Designing an antibody Fv against an Asp23/Gls24 family protein

The target is an Asp23/Gls24 family envelope stress response protein from Tissierellia, possibly a single domain of it: MNKNKFENGSIKISNDIFYMITAMATIEVEGVKSIVGVPSDAEKINAKNSKKGIEINFLESGIEISVKVSVEYGQKLEEIVKKIQENIKLKVEVMTSIKVLGVNICIESVEK

The starting antibody Fv, with its heavy chain (HC) and light chain (LC): VH: QVQLLESGAVLARPGTSVKISCKASGFTFIFYAMHWVKQRPGQGLEWIGGNTALVDRTMYDPKFQGRVTITADTSTSTVFMELSSLRSEDTAVYYCARIGLAYLDYWGQGTLVTVSS VL: DIQMTQSPSSLSASVGDRVTITCKASQDVSYAYSWYQQKPEKAPKSLIYYTDYLTDGVPSRFSGSGSGTDYTLTISSLQPEDFATYYCLQLGINYATFGGGTKVEIK

Folding the sequences together gives this model.
Amino acid sequence: MNKNKFENGSIKISNDIFYMITAMATIEVEGVKSIVGVPSDAEKINAKNSKKGIEINFLESGIEISVKVSVEYGQKLEEIVKKIQENIKLKVEVMTSIKVLGVNICIESVEK
Amino acid sequence: QVQLLESGAVLARPGTSVKISCKASGFTFIFYAMHWVKQRPGQGLEWIGGNTALVDRTMYDPKFQGRVTITADTSTSTVFMELSSLRSEDTAVYYCARIGLAYLDYWGQGTLVTVSS
Amino acid sequence: DIQMTQSPSSLSASVGDRVTITCKASQDVSYAYSWYQQKPEKAPKSLIYYTDYLTDGVPSRFSGSGSGTDYTLTISSLQPEDFATYYCLQLGINYATFGGGTKVEIK
């Protein structure tokens, strides 16, 4: 029995929301400096700027997400990538009920 | 600084309603789910439900659905919980909490609701 | 219906003891698991998120592990400040479920 089933078909989620959730879920991970082209200040993230550095493929069975990030110097890259992937997947799925099929993280730069 | 400040203690009679609040500060309110958690005296933690303002989504544990209403006011960064048809077993501390990295990372101080017959 | 069975419900231990607390989910789902510590008259404090990541400021004597339906919190060498009640939480898409709690008392 689905005890917390997502209610009724009147809920509408625009594609822009997925970019905003992804951006927020990425920048809140410790060690992430920025998403390429997206403000690091969460209060400045909006529907338009959140699409920079993020690609989302909308498929029938779910979505695939790719994010280009800049990380702080001295981070364990494999560990930070895992944290970003996990946070994006859960936050998107919890907030939207849409399955995340995969998350690809590209580390574009390492900055001091 | 992230802070969650809950409204003050309430003394209520059986059969009435109570509405308590949780004012958030120090973060962008609409990006975080805000949850309510019940704890009866000497008992464990019980999840009640939550609200995510960005997607205008509210969810409830079935045990509370029909008696609880969770709402949010984004202009004041405040989440509310209203519990109706109060009973003695509703005597509890009610916590608000924020979902951060997939856990309840910040908690309010708790609001004691006492239902006395 | 997802349930979290936490055991034991209480235990008595001495300073320096190794303590293990378990939570079992009723179904094998890929959701986030976290652990909380609560002292009397206080809000819970987070210890562990994503099964095994320590939250900031939590001593390294705390650790988490688990997979599938079985999750554990371990305190490697119990300290006086660790006598408290501990809860696990499963966070899912449309729900959150706490374990029943484990009271850790001084022996």

The site is mostly helical. It takes in target residues from Ile17 to Glu28, Ala42 and Glu43, and a stretch from Lys82 to Thr96, with loop residues such as Ile13, Ile45 and Ser97 nearby. Numbering is sequential along each chain, and antibody residues are marked HC or LC.

All structures and binding changes here are computed, and none is measured. Each round is compared with the current lead, the best design so far. At first this is the starting Fv, which the model cannot place confidently on the target.

Round 1. What does HC Thr52→Ala do in CDR-H2? Result: the variant is predicted to bind more tightly and becomes the current lead. There is no reliable earlier pose to compare, but the antibody now settles with HC Ala52 just grazing target Met95. A small, nonpolar side chain probably leaves room for the methionine.

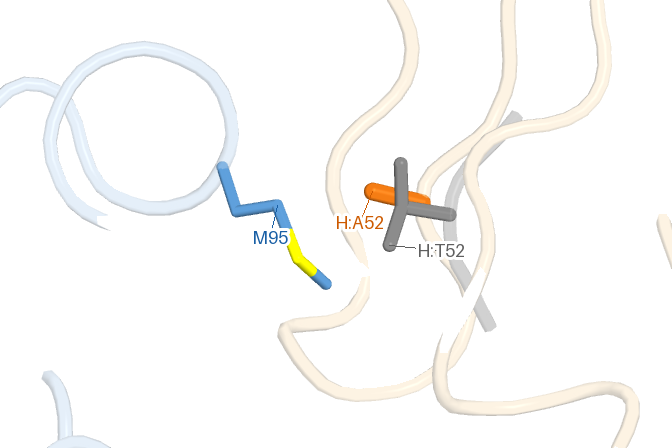
HC Thr52→Ala beside target Met95, with the old side chain gray, the new one orange and target residues blue, as in all the close-ups. Throughout, dashed lines are the polar contacts of just the one model drawn; some don't hold up in repeat predictions, and the text doesn't count them.

Round 2. How does LC Ile93→Val fare in CDR-L3? Result: it is predicted to bind more weakly, and the swap is dropped. The isoleucine rests against target Glu93 and Ser97, whereas the valine variant has no dependable pose. One carbon shorter, valine may not reach as well.

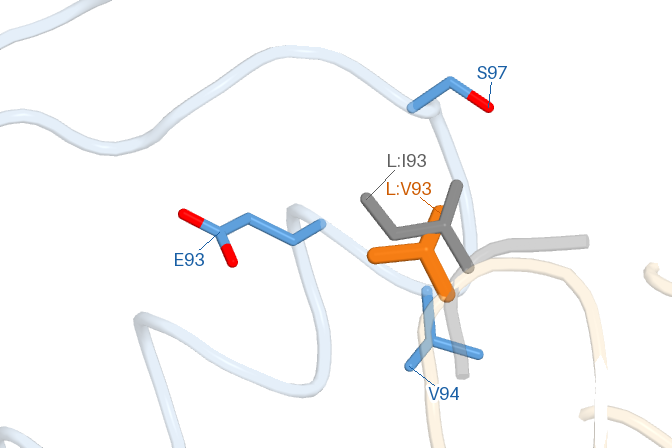
LC Ile93→Val with target Glu93, Val94 and Ser97.

Round 3. What follows from HC Ala102→Leu in CDR-H3? Result: predicted binding is far weaker, so alanine stays. It lies against target Leu90, and with leucine the model can no longer place the antibody confidently. The extra bulk may be hard to accommodate in this particular lead, though no contacts are available to confirm that.

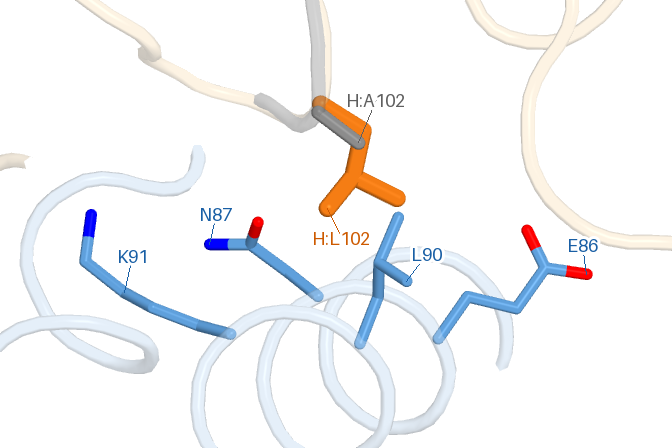
HC Ala102→Leu with target Glu86, Asn87, Leu90 and Lys91.

Round 4. What happens when HC Leu54→Phe in CDR-H2 is paired with LC Ile93→Thr in CDR-L3? Result: the pair is predicted to bind much more weakly and is discarded. HC Leu54 nestles among target Ile17, Ile21 and Met95, LC Ile93 meets Glu93 and Ser97, and the variant's pose is uncertain. A rigid ring may crowd the first patch and threonine may fall short of the second, but the effects cannot be separated.

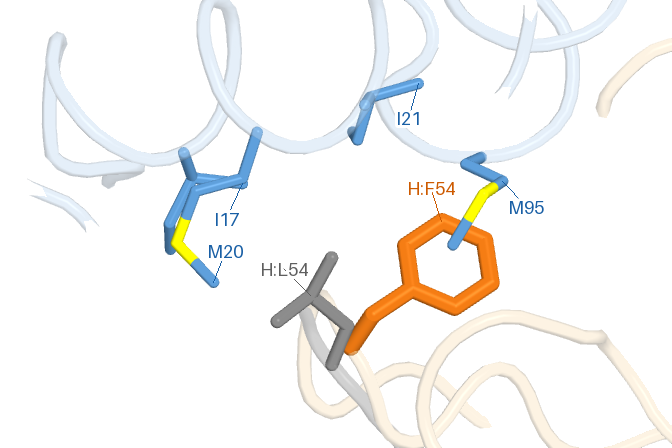
HC Leu54→Phe, laid onto the earlier design's pose, with target Ile17, Met20, Ile21 and Met95.

Round 5. What comes of LC Gly92→Trp in CDR-L3? Result: the model predicts weaker binding, and glycine stays. The glycine only brushes target Val94, and with tryptophan no clear pose emerges. The loop may need glycine's flexibility or lack room for so large a ring.

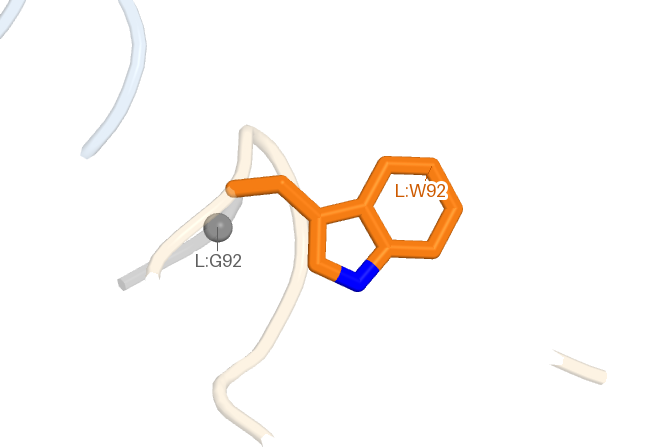
LC Gly92→Trp, with no target residue close enough to be drawn.

Round 6. How does HC Phe31→Arg play out in CDR-H1? Result: this variant is predicted to bind far more weakly and is set aside. The phenylalanine ring lies on target Met20 and Met24, while its backbone hydrogen-bonds to Lys91. With arginine the pose becomes unreliable, plausibly because a charged group is a poor partner for two greasy methionines.

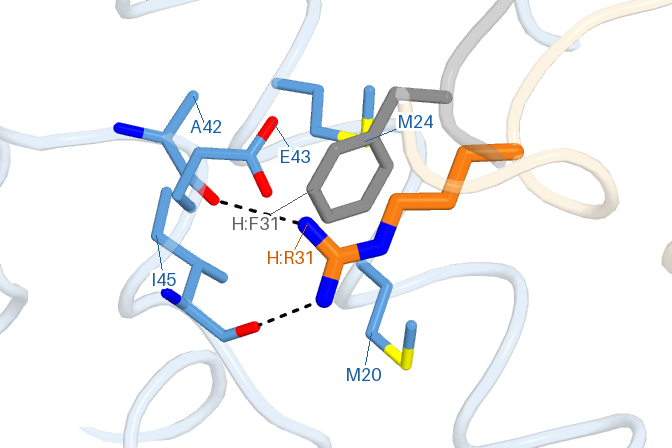
HC Phe31→Arg with target Met20, Met24, Ala42, Glu43 and Ile45.

Round 7. What do HC Ala52→Glu and HC Thr58→Asn do together in CDR-H2? Result: predicted binding weakens sharply, and neither is kept. HC Ala52 skims target Met95, HC Thr58 has no consistent target contact, and the variant cannot be placed with confidence. A larger, charged residue beside the methionine is the likelier cause, though neither swap is tested alone.

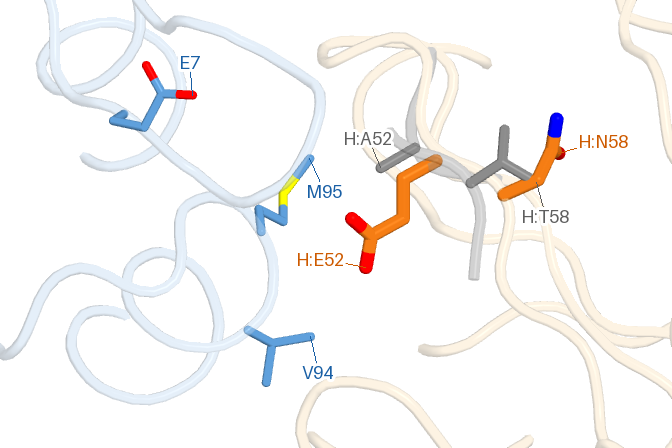
HC Ala52→Glu and HC Thr58→Asn with target Glu7, Val94 and Met95.

Round 8. What about HC Thr28→Val in CDR-H1 together with LC Tyr31→Lys in CDR-L1? Result: the pair is predicted to bind more tightly, and both enter the current lead. HC Val28 sits against target Ala42 and Glu43, which threonine only grazes. LC position 31 makes no lasting contact before or after, but LC Ala32 now meets target Leu90 and LC Leu91 meets Val94. Either swap could be responsible.

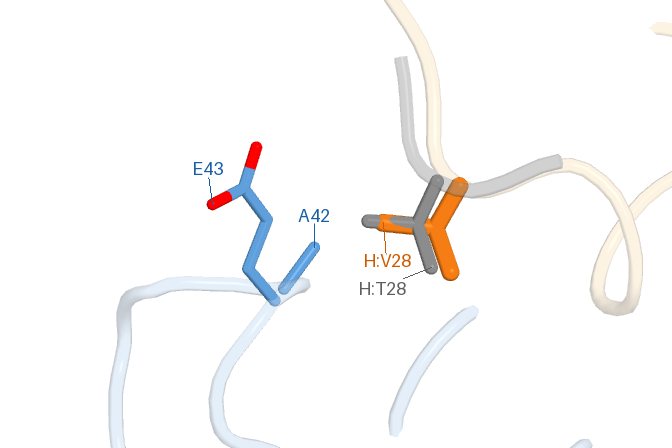
HC Thr28→Val with target Ala42 and Glu43.

Round 9. What is the effect of LC Tyr53→Glu in CDR-L2? Result: the variant is expected to bind more weakly, so tyrosine remains. The ring leans on target Lys83, which glutamate hardly reaches. Although an acid might seem a natural partner for lysine, target Glu86 is also nearby and may repel it.

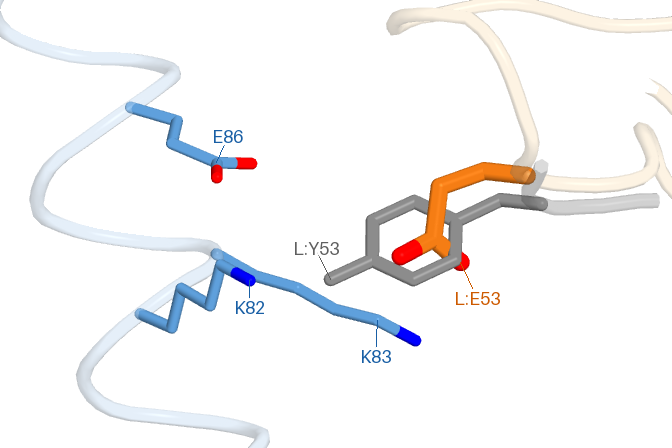
LC Tyr53→Glu with target Lys82, Lys83 and Glu86.

Round 10. Where does HC Val55→Ile in CDR-H2 lead? Result: it is predicted to bind more weakly and is not kept. Valine lightly touches target Ile11, Ile17, Ile21, Met95 and Thr96. Isoleucine presses more firmly on Ile13, Ile17 and Thr96, while HC Phe31 loses target Ile45. The added bulk may nudge the antibody out of position.

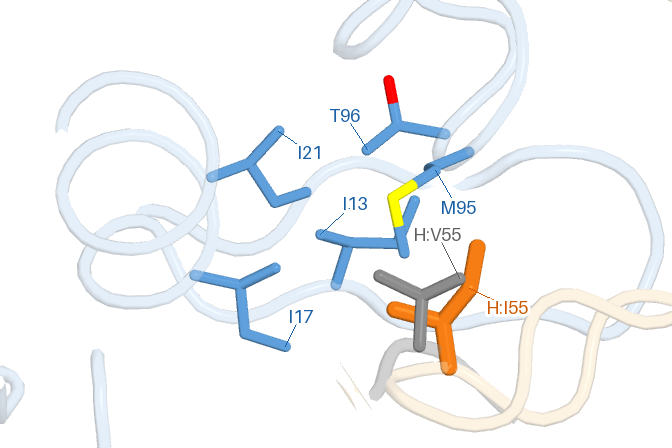
HC Val55→Ile with target Ile13, Ile17, Ile21, Met95 and Thr96.

Round 11. What does LC Leu91→Ile change in CDR-L3? Result: tighter binding is predicted, making this the current lead. Leucine rests on target Val94, whereas isoleucine only skims Leu90 and Val94. Elsewhere HC Val55 gains packing on target Ile17 and LC Tyr53 on Glu86, while LC Tyr50 loses Leu90. The local contacts do not explain the gain, which may reflect a shift in the overall fit.

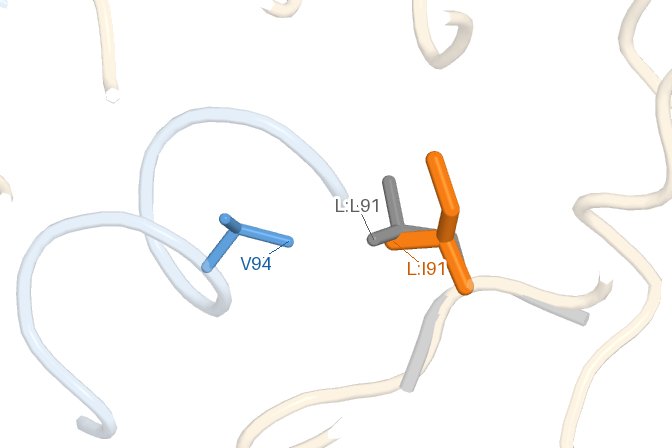
LC Leu91→Ile with target Val94.

Round 12. How does HC Val28→Ser compare in CDR-H1? Result: predicted binding is about the same, and valine stays. Serine trades valine's packing on target Ala42 and Glu43 for glancing contact with those two and Met24, and HC Phe31 loses target Ile45. Close nonpolar packing at HC position 28 therefore seems dispensable.

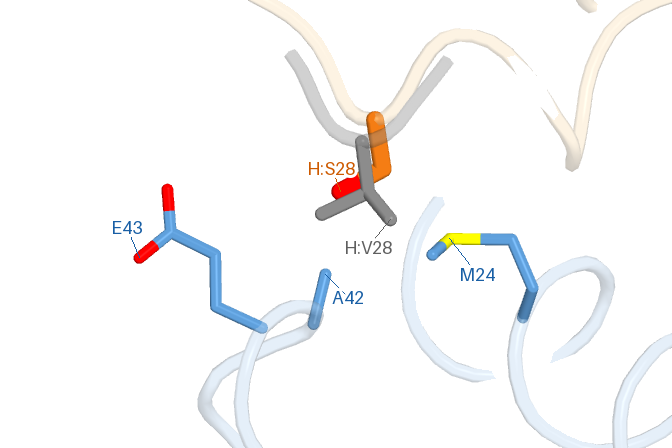
HC Val28→Ser with target Met24, Ala42 and Glu43.

Round 13. What happens with HC Ile99→Leu in CDR-H3? Result: the variant is predicted to bind more tightly and takes over as the current lead. Isoleucine makes only faint contact with target Lys91 and Val94. Leucine settles onto Val94, although HC Ala102 eases off target Leu90. Branching one carbon farther from the backbone may suit this surface better.

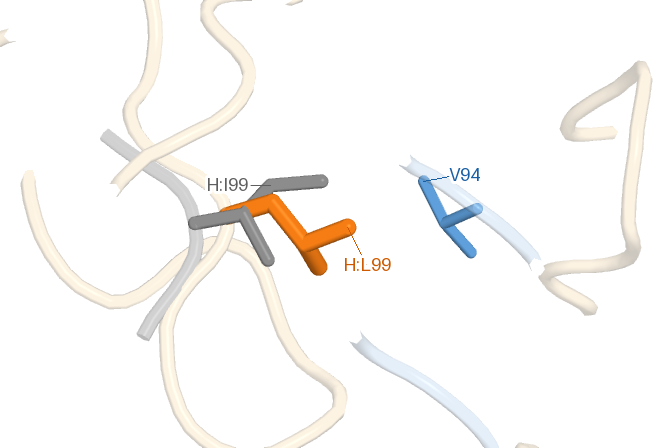
HC Ile99→Leu with target Val94.

Round 14. How does LC Tyr50→Phe perform in CDR-L2? Result: binding is predicted to weaken, so the swap is left behind. Tyrosine lies against target Glu86. Phenylalanine adds Asn87 and Leu90, and HC Val55 gains target Ile13, so the contacts do not explain the loss. The hydroxyl may suit these polar surroundings, though no hydrogen bond from it to the target is seen.

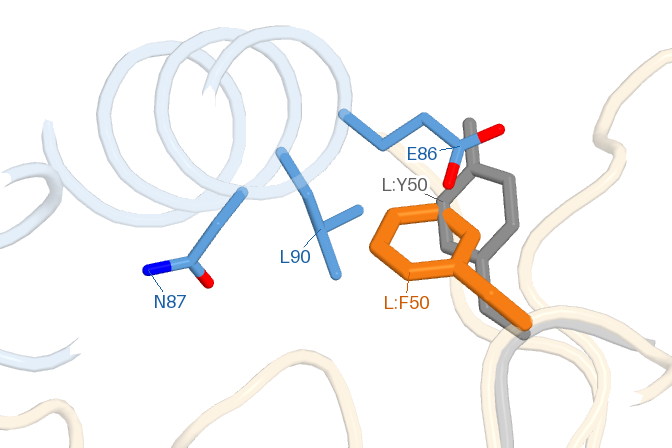
LC Tyr50→Phe with target Glu86, Asn87 and Leu90.

Round 15. What results from LC Tyr53→Gly in CDR-L2? Result: predicted binding hardly changes, and tyrosine is retained. Glycine gives up packing on target Lys83 and Glu86 and a hydrogen bond to Glu86. The heavy chain may compensate: HC Tyr32, Val55 and Met59 gain target Glu28, Ile13 and Val94 respectively, although other contacts are lost. This suggests that round 9 reflects the added acid more than the missing ring.

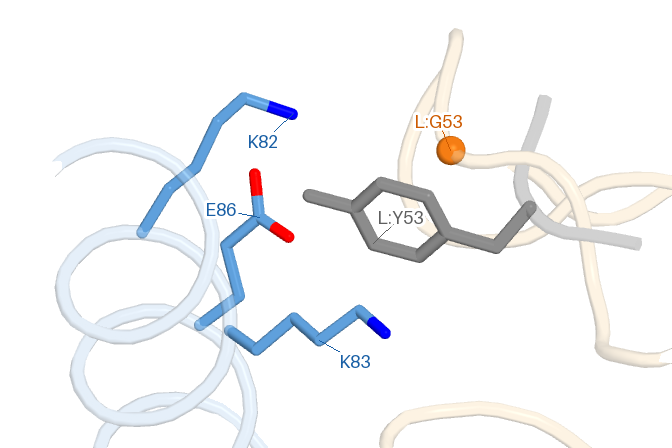
LC Tyr53→Gly with target Lys82, Lys83 and Glu86.

Round 16. What does HC Ala33→Val do in CDR-H1? Result: it is predicted to bind more tightly and becomes the current lead. Alanine scarcely reaches target Val94, while valine packs against both Val94 and Met95, probably filling a nonpolar gap. The backbone hydrogen bond to target Lys91 passes from HC Phe31 to HC Gly100. HC Leu99 loses its packing on Val94, and LC Ala32 its packing on Leu90.

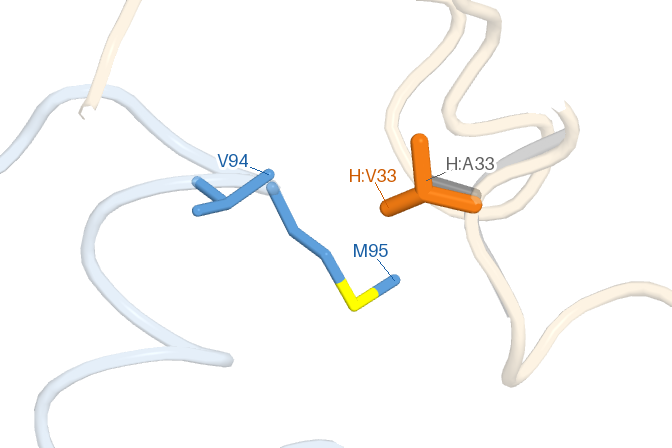
HC Ala33→Val with target Val94 and Met95.

Round 17. How does HC Val55→Thr fare in CDR-H2? Result: the model predicts similar binding, and valine stays. Valine packs against target Ile13 and Ile17, whereas threonine lies on Met95 and hydrogen-bonds to its backbone. LC Ala32 also regains target Leu90. Taken with round 10, size seems to matter more here than polarity.

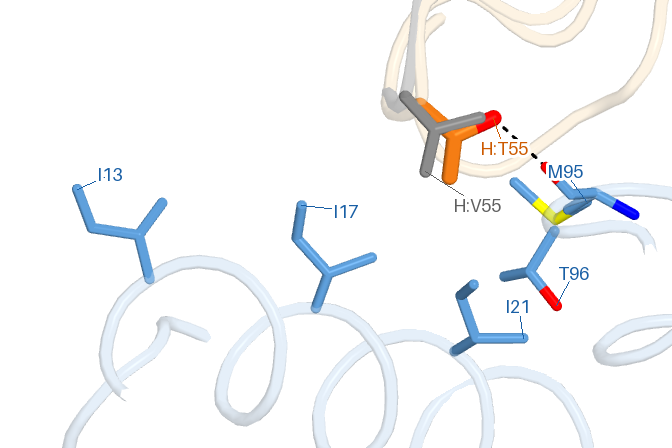
HC Val55→Thr with target Ile13, Ile17, Ile21, Met95 and Thr96.

Round 18. What does HC Ala102→Leu, the CDR-H3 swap from round 3, do in the current lead? Result: predicted binding is essentially unchanged, and alanine is kept. Alanine grazes target Asn87 and Leu90, while leucine packs on both and on Glu86. LC Tyr49 gains a hydrogen bond to target Lys83, but those from HC Tyr32 to Glu28 and LC Tyr53 to Glu86 disappear. Gains and losses may cancel, and the contrast with round 3 suggests that a swap's effect depends on the rest of the design.

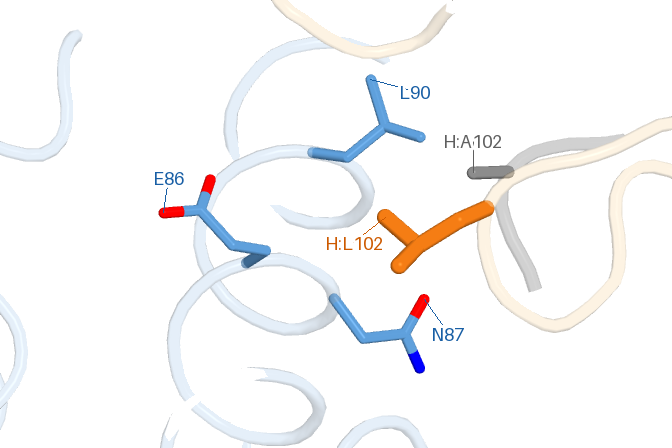
HC Ala102→Leu with target Glu86, Asn87 and Leu90.

The best design is the one from round 16, which has a confident modelled interface and is predicted to bind far more tightly than the start. It carries HC Thr28→Val, Ala33→Val, Thr52→Ala and Ile99→Leu, with LC Tyr31→Lys and Leu91→Ile.

Final sequence: VH: QVQLLESGAVLARPGTSVKISCKASGFVFIFYVMHWVKQRPGQGLEWIGGNAALVDRTMYDPKFQGRVTITADTSTSTVFMELSSLRSEDTAVYYCARLGLAYLDYWGQGTLVTVSS VL: DIQMTQSPSSLSASVGDRVTITCKASQDVSKAYSWYQQKPEKAPKSLIYYTDYLTDGVPSRFSGSGSGTDYTLTISSLQPEDFATYYCLQIGINYATFGGGTKVEIK

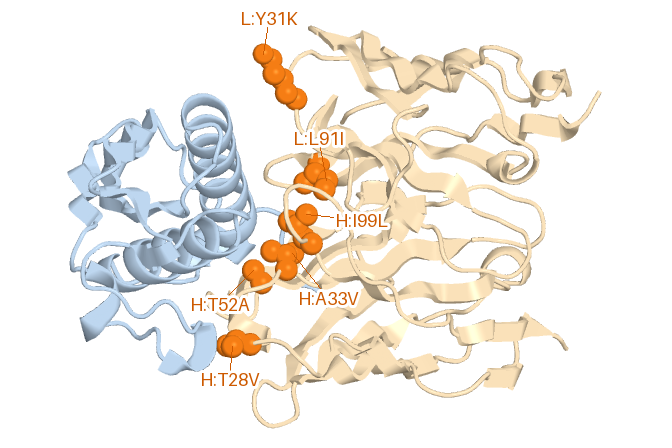
The whole final complex, with the target pale blue, the binder pale orange and the side chains that differ from the start as orange spheres.

What does this target want from a binder? The predictions favor well-fitted nonpolar side chains on its hydrophobic helical surface. HC Phe31 covers target Met20, Met24 and Ile45, and HC Leu54 meets Ile17, Ile21 and Met95. Around target Val94 and Met95, they favor valine at HC 33 and a small alanine at HC 52. Shape also counts, with leucine preferred at HC 99 and isoleucine at LC 91 and LC 93.

On the polar parts of the site, HC Tyr32 hydrogen-bonds to target Glu28, HC Gly100 to Lys91, and HC Arg57 to the backbone of Val94. Tyrosine is favored over phenylalanine at LC 50, beside target Glu86. There is latitude for serine at HC 28, threonine at HC 55 and glycine at LC 53.

The predictions argue against charge facing the methionines, an acid at LC 53, tryptophan at LC 92 and extra bulk at HC 55, while leucine at HC 102 is neutral at best. They favor side chains that fit the space available, since added contacts alone often bring no predicted gain.